A lone histidine lay among the hydrophobic and charged side chains of the binding site on the target, a DUF6265 domain-containing protein from Flavobacterium. The site consisted mostly of strands, with a few loop residues, and the binder was a 122-residue nanobody. All structures and outcomes below were computed, and none was backed by experiment.

Target sequence: MKKTIMLFGVLALISCQNKSDKQFEKLEKMNWLIGQWENTTPEGYLTEIWTKTNDSTFSGQTYFIINKKDTVHNESIVLTQVNDDLIYRPTVKGQNNDEPVDFKLTSEAENNFAFENPKHDYPQKIVYKKVNEKSLVATISGKQQGKPSTESYPMQKK

Starting nanobody: QVQLQESGGGSVQAGGSLKLSCAASGRSLGAYAMGWFRQAPGQDREFVATIRIIGSTDYADSVKGRFTISRDNAKNTGYLQMNSLKPEDTAVYYCAAKKRLFGSIYDNADYWGQGTQVTVSS

Backbone model:
């Protein structure tokens, strides 16, 4: 009789633990982003490094390097899923009093992950498009002083 | 804090060319979006050209095809090549910079040079 009671208690614990793993589906669709990405131009070297911080959060770090050693831009990014929302949260040194700006996922169709903040000065939209396992295009867009603008940054996985 | 100093202004006849320079000191110009603006007497300051940190450019419609913005990060200097000059290009030209990885300078900037006069006569 005592062994049968212990078996029912163990099954209940297993059932409760399994539900929490499904809460981060939107972030998990972006697992391909983990790694180091780069783009080299005559102006300099752009790199963006993504790591998994925990089950609900990726951390990104973007650098722009000129003259092969001078880091002239440093941006940190928190990509986190809270309930059903996936939030892209950049912090750029020297902008917005070093405070983060939140962009919310609005579309995830066909490896095209769009994040928006219509209240932001510029950009109001950031898109990460997975082209293949080794290639992405990051696109920013919106209005800048009333003028529509869009810029794209192709990157290759290192 | 970056300091900007323009040079290369002067007088030229219509159809001529000038090349403006913007020497930067204190900080690397490559850390900034850069632009050229101009102001004629009695007019608002207007956008001329911009170059983004990663090298892409944009121009006012009035100068497209005639003006070219460029930057040499090794010399810490920006440039505006002005060809096929017209009397309506007469203005004080200002170099400007803003710390912005994405986007451009279209109406304001954090740092400004003191300006250089360009005069185009008929």
């Amino acid at each position: 009789m005592k062994k049968t009671i212990m078996l029912f208690g163990v099954l209940a614990l297993i059932s409760c633990q399994n539900k929490s793993d499904k809460q981060f589906e939107k972030l998990e669709k972006m697992n391909w982003l983990i790694g180091q990405w780069e783009n080299t131009t005559p102006e300099g070297y752009l790199t963006e490094i993504w790591t998994k911080t925990n089950d609900s959060t990726f951390s990104g770090q973007t650098y722009f390097i000129i003259n092969k050693k001078d880091t002239v831009h440093n941006e940190s990014i928190v990509l986190t899923q809270v309930n059903d929302d996936l939030i892209y949260r950049p912090t750029v040194k020297g902008q917005n009093n070093d405070e983060p700006v939140d962009f919310k996922l609005t579309s995830e169709a066909e490896n095209n992950f769009a994040f928006e903040n219509p209240k932001h000065d510029y950009p109001q939209k950031i898109v990460y498009k997975k082209v293949n396992e080794k290639s992405l295009v990051a696109t920013i867009s919106g209005k800048q002083q009333g003028k529509p603008s869009t810029e794209s940054y192709p990157m290759q996985k290192k | 804090q970056v300091q900007l100093q323009e040079s290369g202004g002067g007088s030229v006849q219509a159809g001529g060319s000038l090349k403006l320079s913007c020497a930067a000191s204190g900080r690397s110009l490559g850390a900034y979006a850069m632009g050229w603006f101009r102001q004629a007497p009695g007019q608002d300051r207007e956008f001329v050209a911009t170059i983004r940190i990663i090298g892409s450019t944009d121009y006012a419609d009035s100068v497209k095809g005639r003006f070219t913005i460029s930057r040499d990060n090794a010399k810490n200097t920006g440039y505006l090549q002005m060809n096929s000059l017209k009397p309506e290009d007469t203005a004080v030209y200002y170099c400007a910079a803003k710390k912005r990885l994405f986007g451009s300078i279209y109406d304001n900037a954090d740092y400004w040079g003191q300006g250089t006069q360009v005069t185009v006569s008929s």

Residues are numbered sequentially along each chain, not by an antibody scheme. In the starting model, CDR1 touched target V72 through A31. CDR2 laid I53 and I54 against target F64, and CDR3 placed L101 on the histidine, target H73, and F102 on target I140 and Y153. Salt bridges joined binder R52, D58, R71 and R100 to target E151, K147, E43 and D121, respectively.

In the first step, the binder with S104N was predicted to be comparable to the starting design. This CDR3 residue hydrogen bonded to target Q144 through its backbone, which serine and asparagine could do equally well. The substitution was not kept.

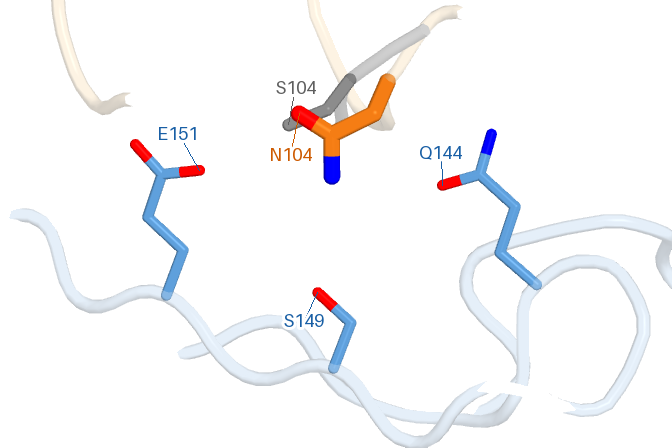
S104N beside target Q144, S149 and E151, with the old side chain in gray, the new one in orange and target residues in blue. The close-ups each come from a single predicted structure, whose polar contacts are dashed; some don't hold up in repeat predictions, and the text doesn't count them.

The predicted consequence of F102Y+G103W in CDR3 was strengthened binding. Y102 kept the packing on target I140 and Y153. G103 had offered only a backbone hydrogen bond to target E151, whereas W103 spread its indole across target D121, Y122, Q144 and Q145. The added buried surface was a plausible source of the gain, although the step did not separate the substitutions. Both were carried forward.

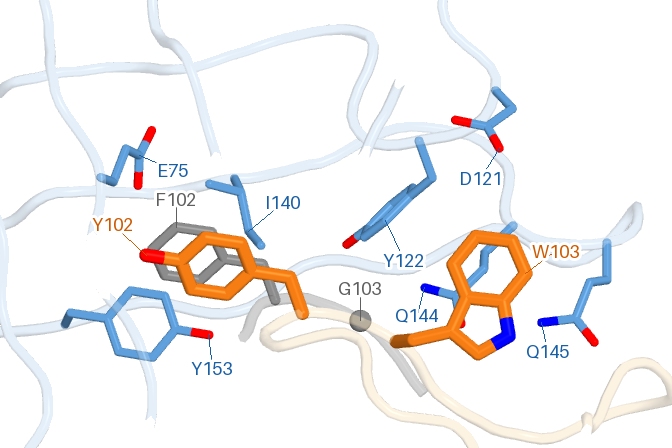
F102Y+G103W among target D121, Y122, I140, Q144, Q145 and Y153.

L101Q was evaluated for its effect on binding, and the prediction was strongly unfavorable. Leucine had rested on target H73, but with glutamine the binder could not be placed reliably, leaving no new contacts to inspect. At this stage the interface may have depended on the nonpolar packing of leucine, which was retained.

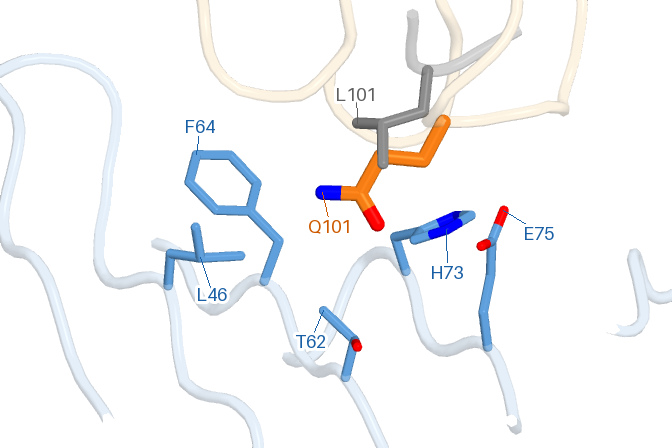
L101Q near target L46, F64, H73 and E75.

With L101F, the predicted affinity rose far above that of the best design so far. The phenyl ring kept the contact with target H73 and also reached target F64, suggesting that a flat ring suited these aromatic neighbors better than a branched chain. Binder Y102 gained a hydrogen bond and packing with target E75, and binder N73 a hydrogen bond to target E43. L101F was adopted.

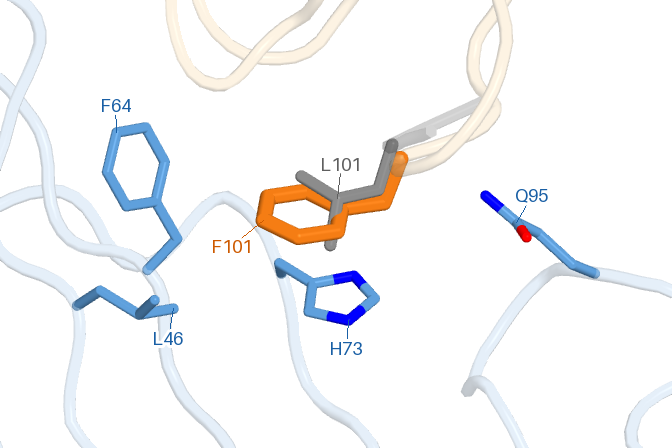
L101F with target L46, F64, H73 and Q95.

According to the prediction, G30D in CDR1 would make binding weaker. Glycine had only grazed target I66 and V72, while aspartate packed against I66. Contacts appeared between CDR3 and target Q145, but binder R71 and N73 lost their bonds to target E43, and binder I54 left target L46. These losses, and the cost of setting a carboxylate against a hydrophobic side chain, probably outweighed the gains. G30 stayed.

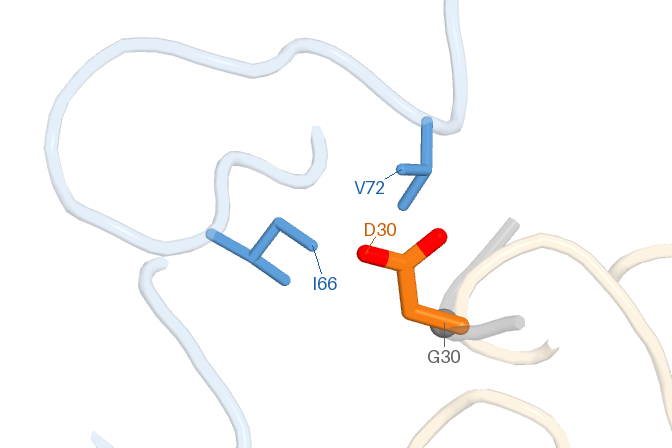
G30D next to target I66 and V72.

The binder with I51F was modelled as comparable to the best design so far. In CDR2, the larger side chain turned a marginal contact with target E43 into packing, while binder I54 slipped off target L46. A phenyl ring presumably had little to offer a glutamate, and the substitution was set aside.

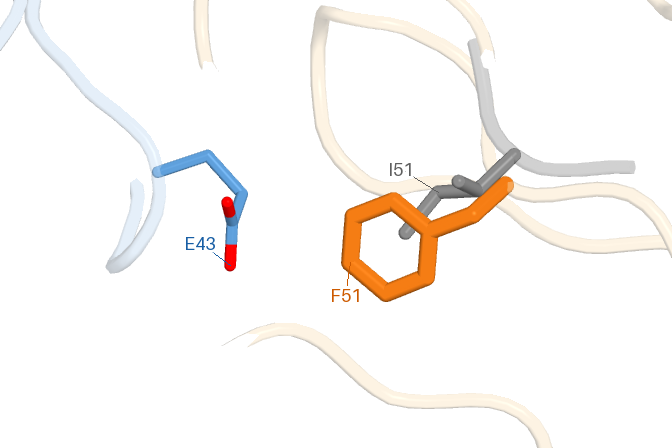
I51F beside target E43.

I54L preserved predicted binding. Leucine still lay on target F64 and Y153 but no longer reached target L46, and small gains and losses elsewhere appeared to cancel. The two isomers seemed to serve this hydrophobic patch about equally, and the best design so far was unchanged.

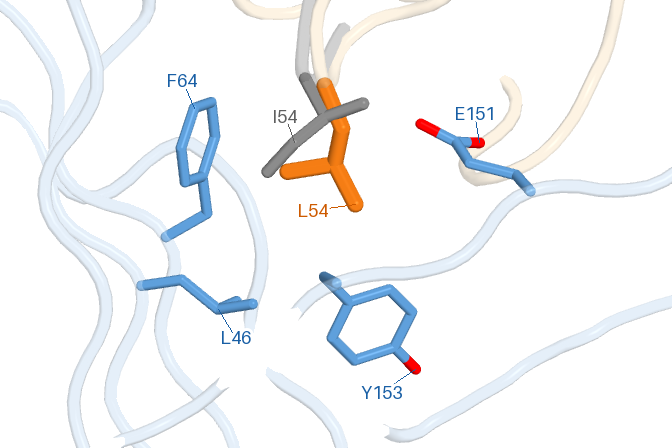
I54L with target L46, F64, E151 and Y153.

For A31F+F101S, the computed effect on binding was strongly unfavorable. A31 had packed against target V72 and F101 against target F64 and H73, but the variant yielded no dependable model of the complex. Loss of the ring in CDR3, crowding by the new ring in CDR1, or both could have been responsible. Neither substitution was kept.

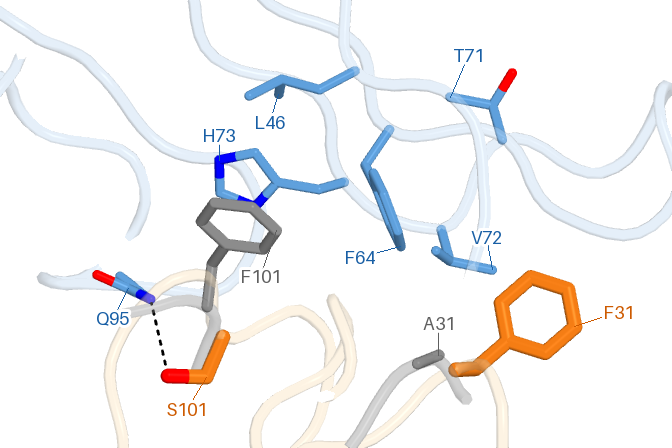
A31F+F101S near target F64, V72, H73 and Q95.

With I54M+S56H in CDR2, the expected affinity was raised relative to the best design so far. M54 covered target L46, F64 and Y153, as isoleucine had, and H56 packed on target E151 where serine had formed a hydrogen bond. Binder N73 exchanged a hydrogen bond to target E43 for a backbone bond to target N67. Flexible methionine may have fitted the patch more closely, but this step could not assign the gain to either substitution. Both were carried forward.

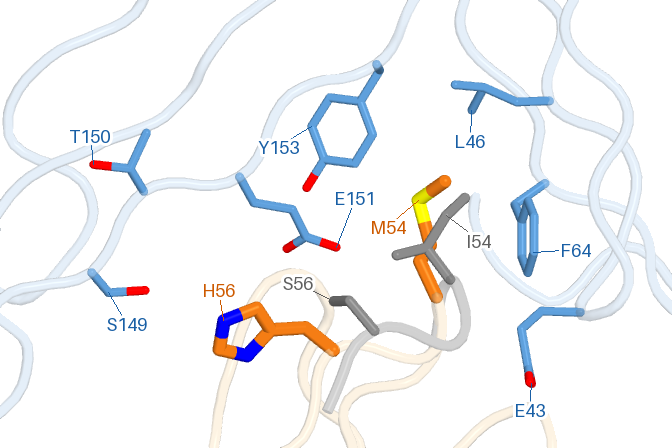
I54M+S56H with target L46, F64, E151 and Y153.

F101H was predicted to make binding stronger. Histidine gave up the contact with target F64 but kept the packing on target H73 and a backbone hydrogen bond to target Q95. It added a hydrogen bond to H73 and packing on target V92 and Q95. Binder M54 and Y102 also closed in on target H73, the tyrosine with a hydrogen bond of its own, although binder I53 left target F64. The imidazole probably helped by combining a flat ring with polar nitrogens, and it was adopted.

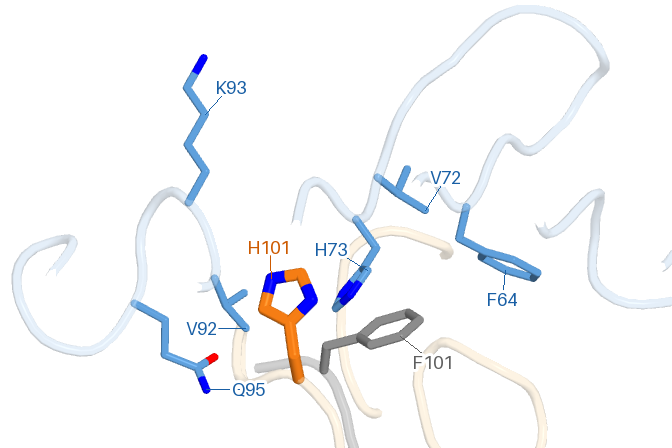
F101H among target F64, H73, V92 and Q95.

The binder with M54I was predicted to be far weaker than the best design so far. Methionine had spanned target L46, F64, H73 and Y153, whereas isoleucine reached only F64 and Y153. The salt bridge from binder R71 to target E43 also disappeared. This reversion isolated position 54 and suggested that, with H101 in place, the reach of an unbranched side chain mattered in addition to hydrophobicity. M54 was retained.

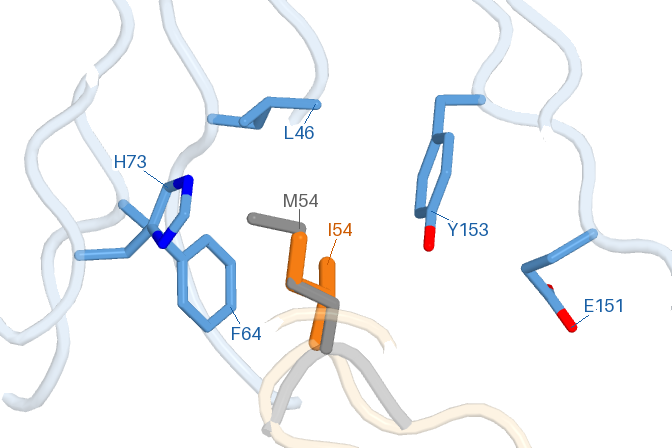
M54I against target L46, F64, H73 and Y153.

The modelled consequence of I51K+Y106D was weakened binding. K51 formed a salt bridge with target E43, which isoleucine had scarcely reached. In CDR3, however, Y106 had lain against target Q144 and K147, and the short aspartate only brushed target Q144 and Q145. Binder R52 and D107 also lost hydrogen bonds to target Y122 and Q145, respectively. The new charge pair apparently did not compensate for these losses, and both substitutions were dropped.

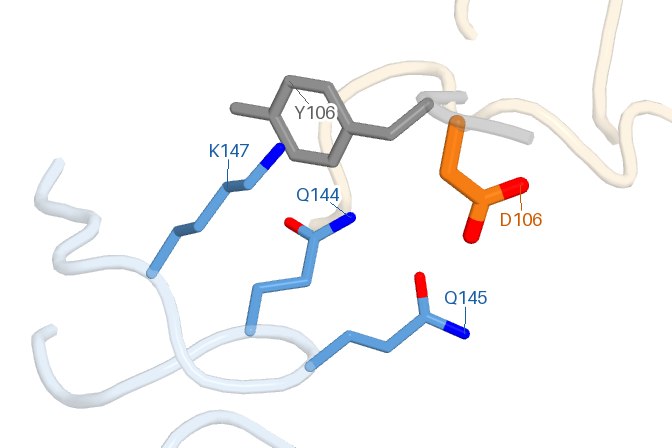
Y106D near target Q144, Q145 and K147.

S28T was evaluated next, and its predicted effect on binding was neutral. Both serine and threonine made only glancing contact with target I66 and D70. An extra methyl group at this edge of CDR1 seemed to matter little, and S28 stayed.

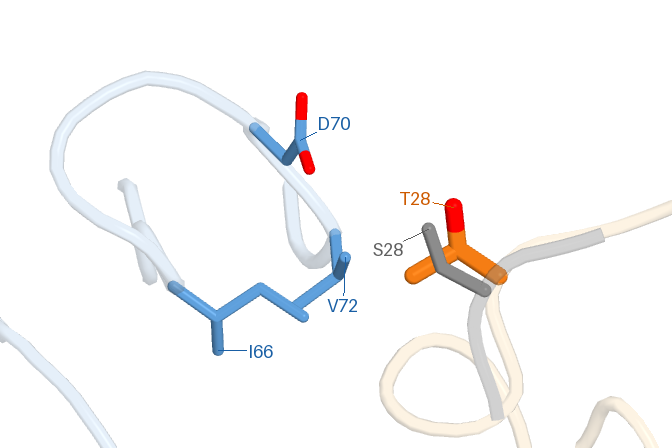
S28T near target I66, D70 and V72.

With H101Q+W103H, the computed affinity was lowered. Q101 reproduced the contacts of histidine and added a hydrogen bond to the backbone of target V72, so glutamine could be accommodated here, unlike in the earlier background. H103 packed on target Y122 and Q144 and bonded to the Y122 backbone, but lacked the contacts of tryptophan with target D121 and Q145. The smaller ring at 103 was a plausible cause, though a cost from losing the ring at 101 could not be excluded. The pair was not kept.

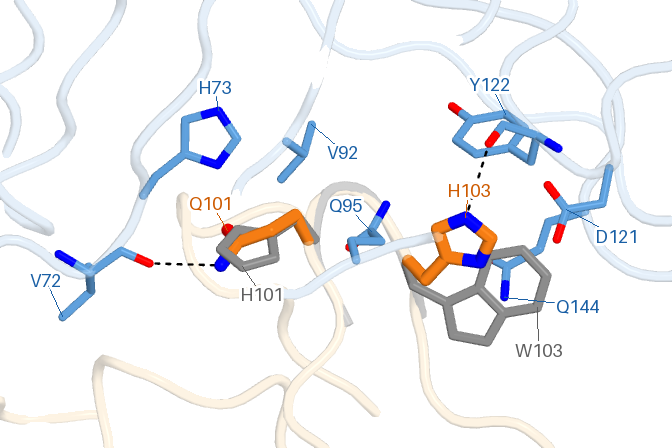
H101Q+W103H with target V72, H73, Q95, D121, Y122 and Q144.

By prediction, H101L would make binding much weaker. Leucine retained packing on target H73 and the backbone bond to target Q95, but lost the hydrogen bond to H73 and the packing on target V92 and Q95. Binder Y102 also ceased to hydrogen bond with target H73. This supported the inference that nonpolar contact alone served this position less well than a polar ring, and H101 remained.

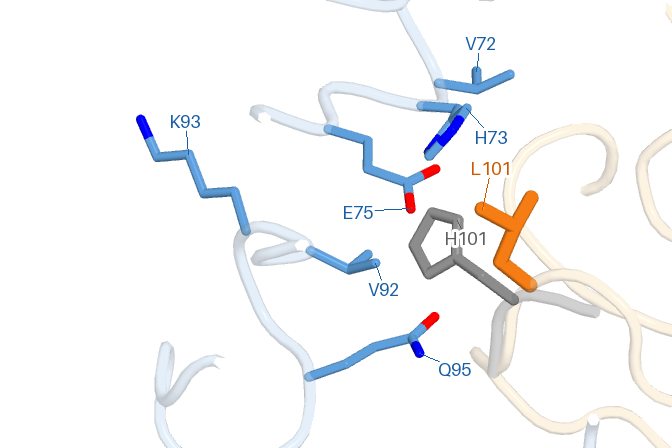
H101L among target H73, E75, V92 and Q95.

The binder with D58L was expected to bind far more weakly than the best design so far. The CDR2 aspartate had formed a salt bridge with target K147, whereas leucine, similar in size but uncharged, merely grazed target Q144. The binder shifted on the target, its framework lost backbone hydrogen bonds to target N67, and its H101 left target V92. The charge pair therefore appeared to help set the orientation of the whole nanobody, and D58 was kept.

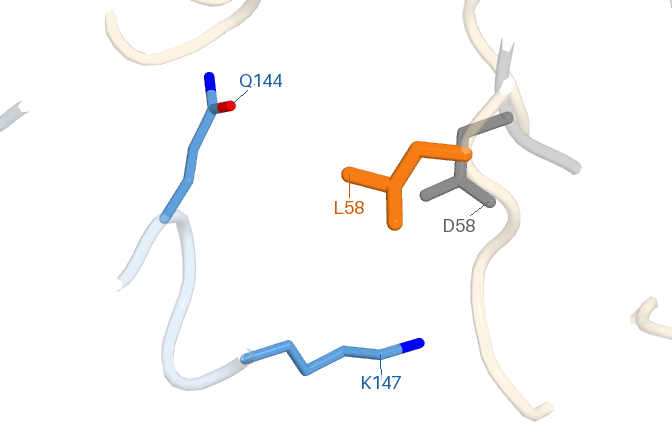
D58L beside target Q144 and K147.

G55Y+W103Q greatly weakened predicted binding. In CDR2, Y55 gained packing and a backbone hydrogen bond with target E43, where glycine had made little contact. Q103 kept only target Y122 from the surface that tryptophan had covered, while binder R52 parted from Y122 and binder M54 from target H73. The result was consistent with a need for a large ring at 103, but added bulk beside M54 may also have disturbed CDR2. Neither substitution was adopted.

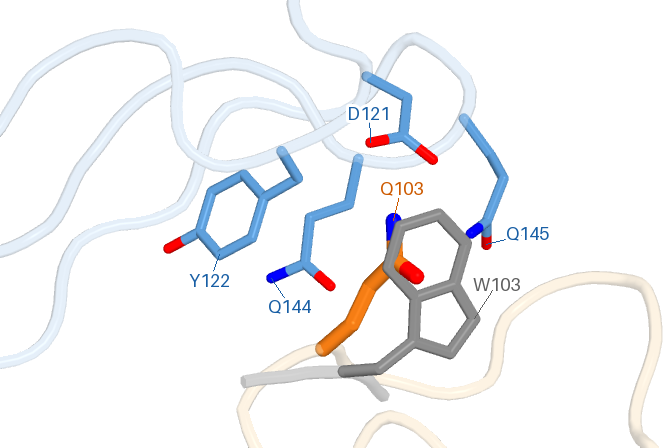
W103Q with target D121, Y122, Q144 and Q145.

For A31S+Y106H, the predicted effect on binding was unfavorable. S31 sat on target V72 as alanine had, while H106 made only slight contact where tyrosine had packed on target Q144 and K147. Binder W103 also lost target D121. Reduced packing at 106 was a likely contributor, although a hydroxyl beside valine may have carried its own cost. The pair was discarded.

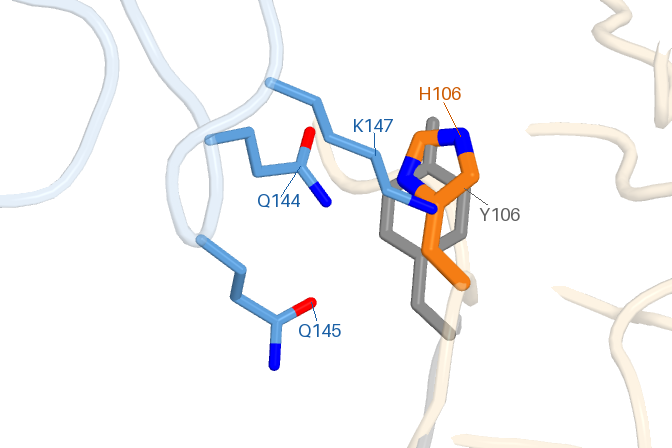
Y106H near target Q144, Q145 and K147.

The best design overall was the one reached with F101H. It differed from the start by I54M+S56H+L101H+F102Y+G103W, was predicted to bind far better, and had a confidently modelled interface.

Final nanobody: QVQLQESGGGSVQAGGSLKLSCAASGRSLGAYAMGWFRQAPGQDREFVATIRIMGHTDYADSVKGRFTISRDNAKNTGYLQMNSLKPEDTAVYYCAAKKRHYWSIYDNADYWGQGTQVTVSS

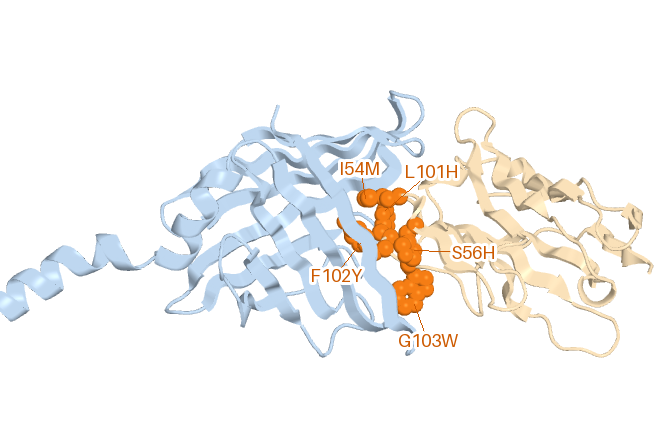
The final complex, with the target in pale blue, the binder in pale orange and the side chains that differ from the start as orange spheres.

Taken together, the predictions favored a binder that surrounded target H73 and covered the surfaces on either side. At binder position 101 they preferred a ring, best of all histidine, which could both pack on H73 and hydrogen bond to it. At 54 they preferred long, flexible methionine across target L46, F64, H73 and Y153. They also favored Y102 bonded to target H73 and E75, W103 over target D121, Y122, Q144 and Q145, and Y106 against target Q144 and K147, although these residues, like binder H56, were changed only alongside others. Around this core, the favored design kept an acid at 58 opposite target K147 and arginines at 52, 71 and 100 opposite target acids.

The predictions disfavored leucine at 101, isoleucine at 54 once H101 was present, loss of the charge at 58, and aspartate at 30 against target I66. Variants with smaller polar residues in place of W103 or Y106 also fared worse. Conservative substitutions at binder positions 28 and 104, and extra bulk at 51, brought no predicted benefit.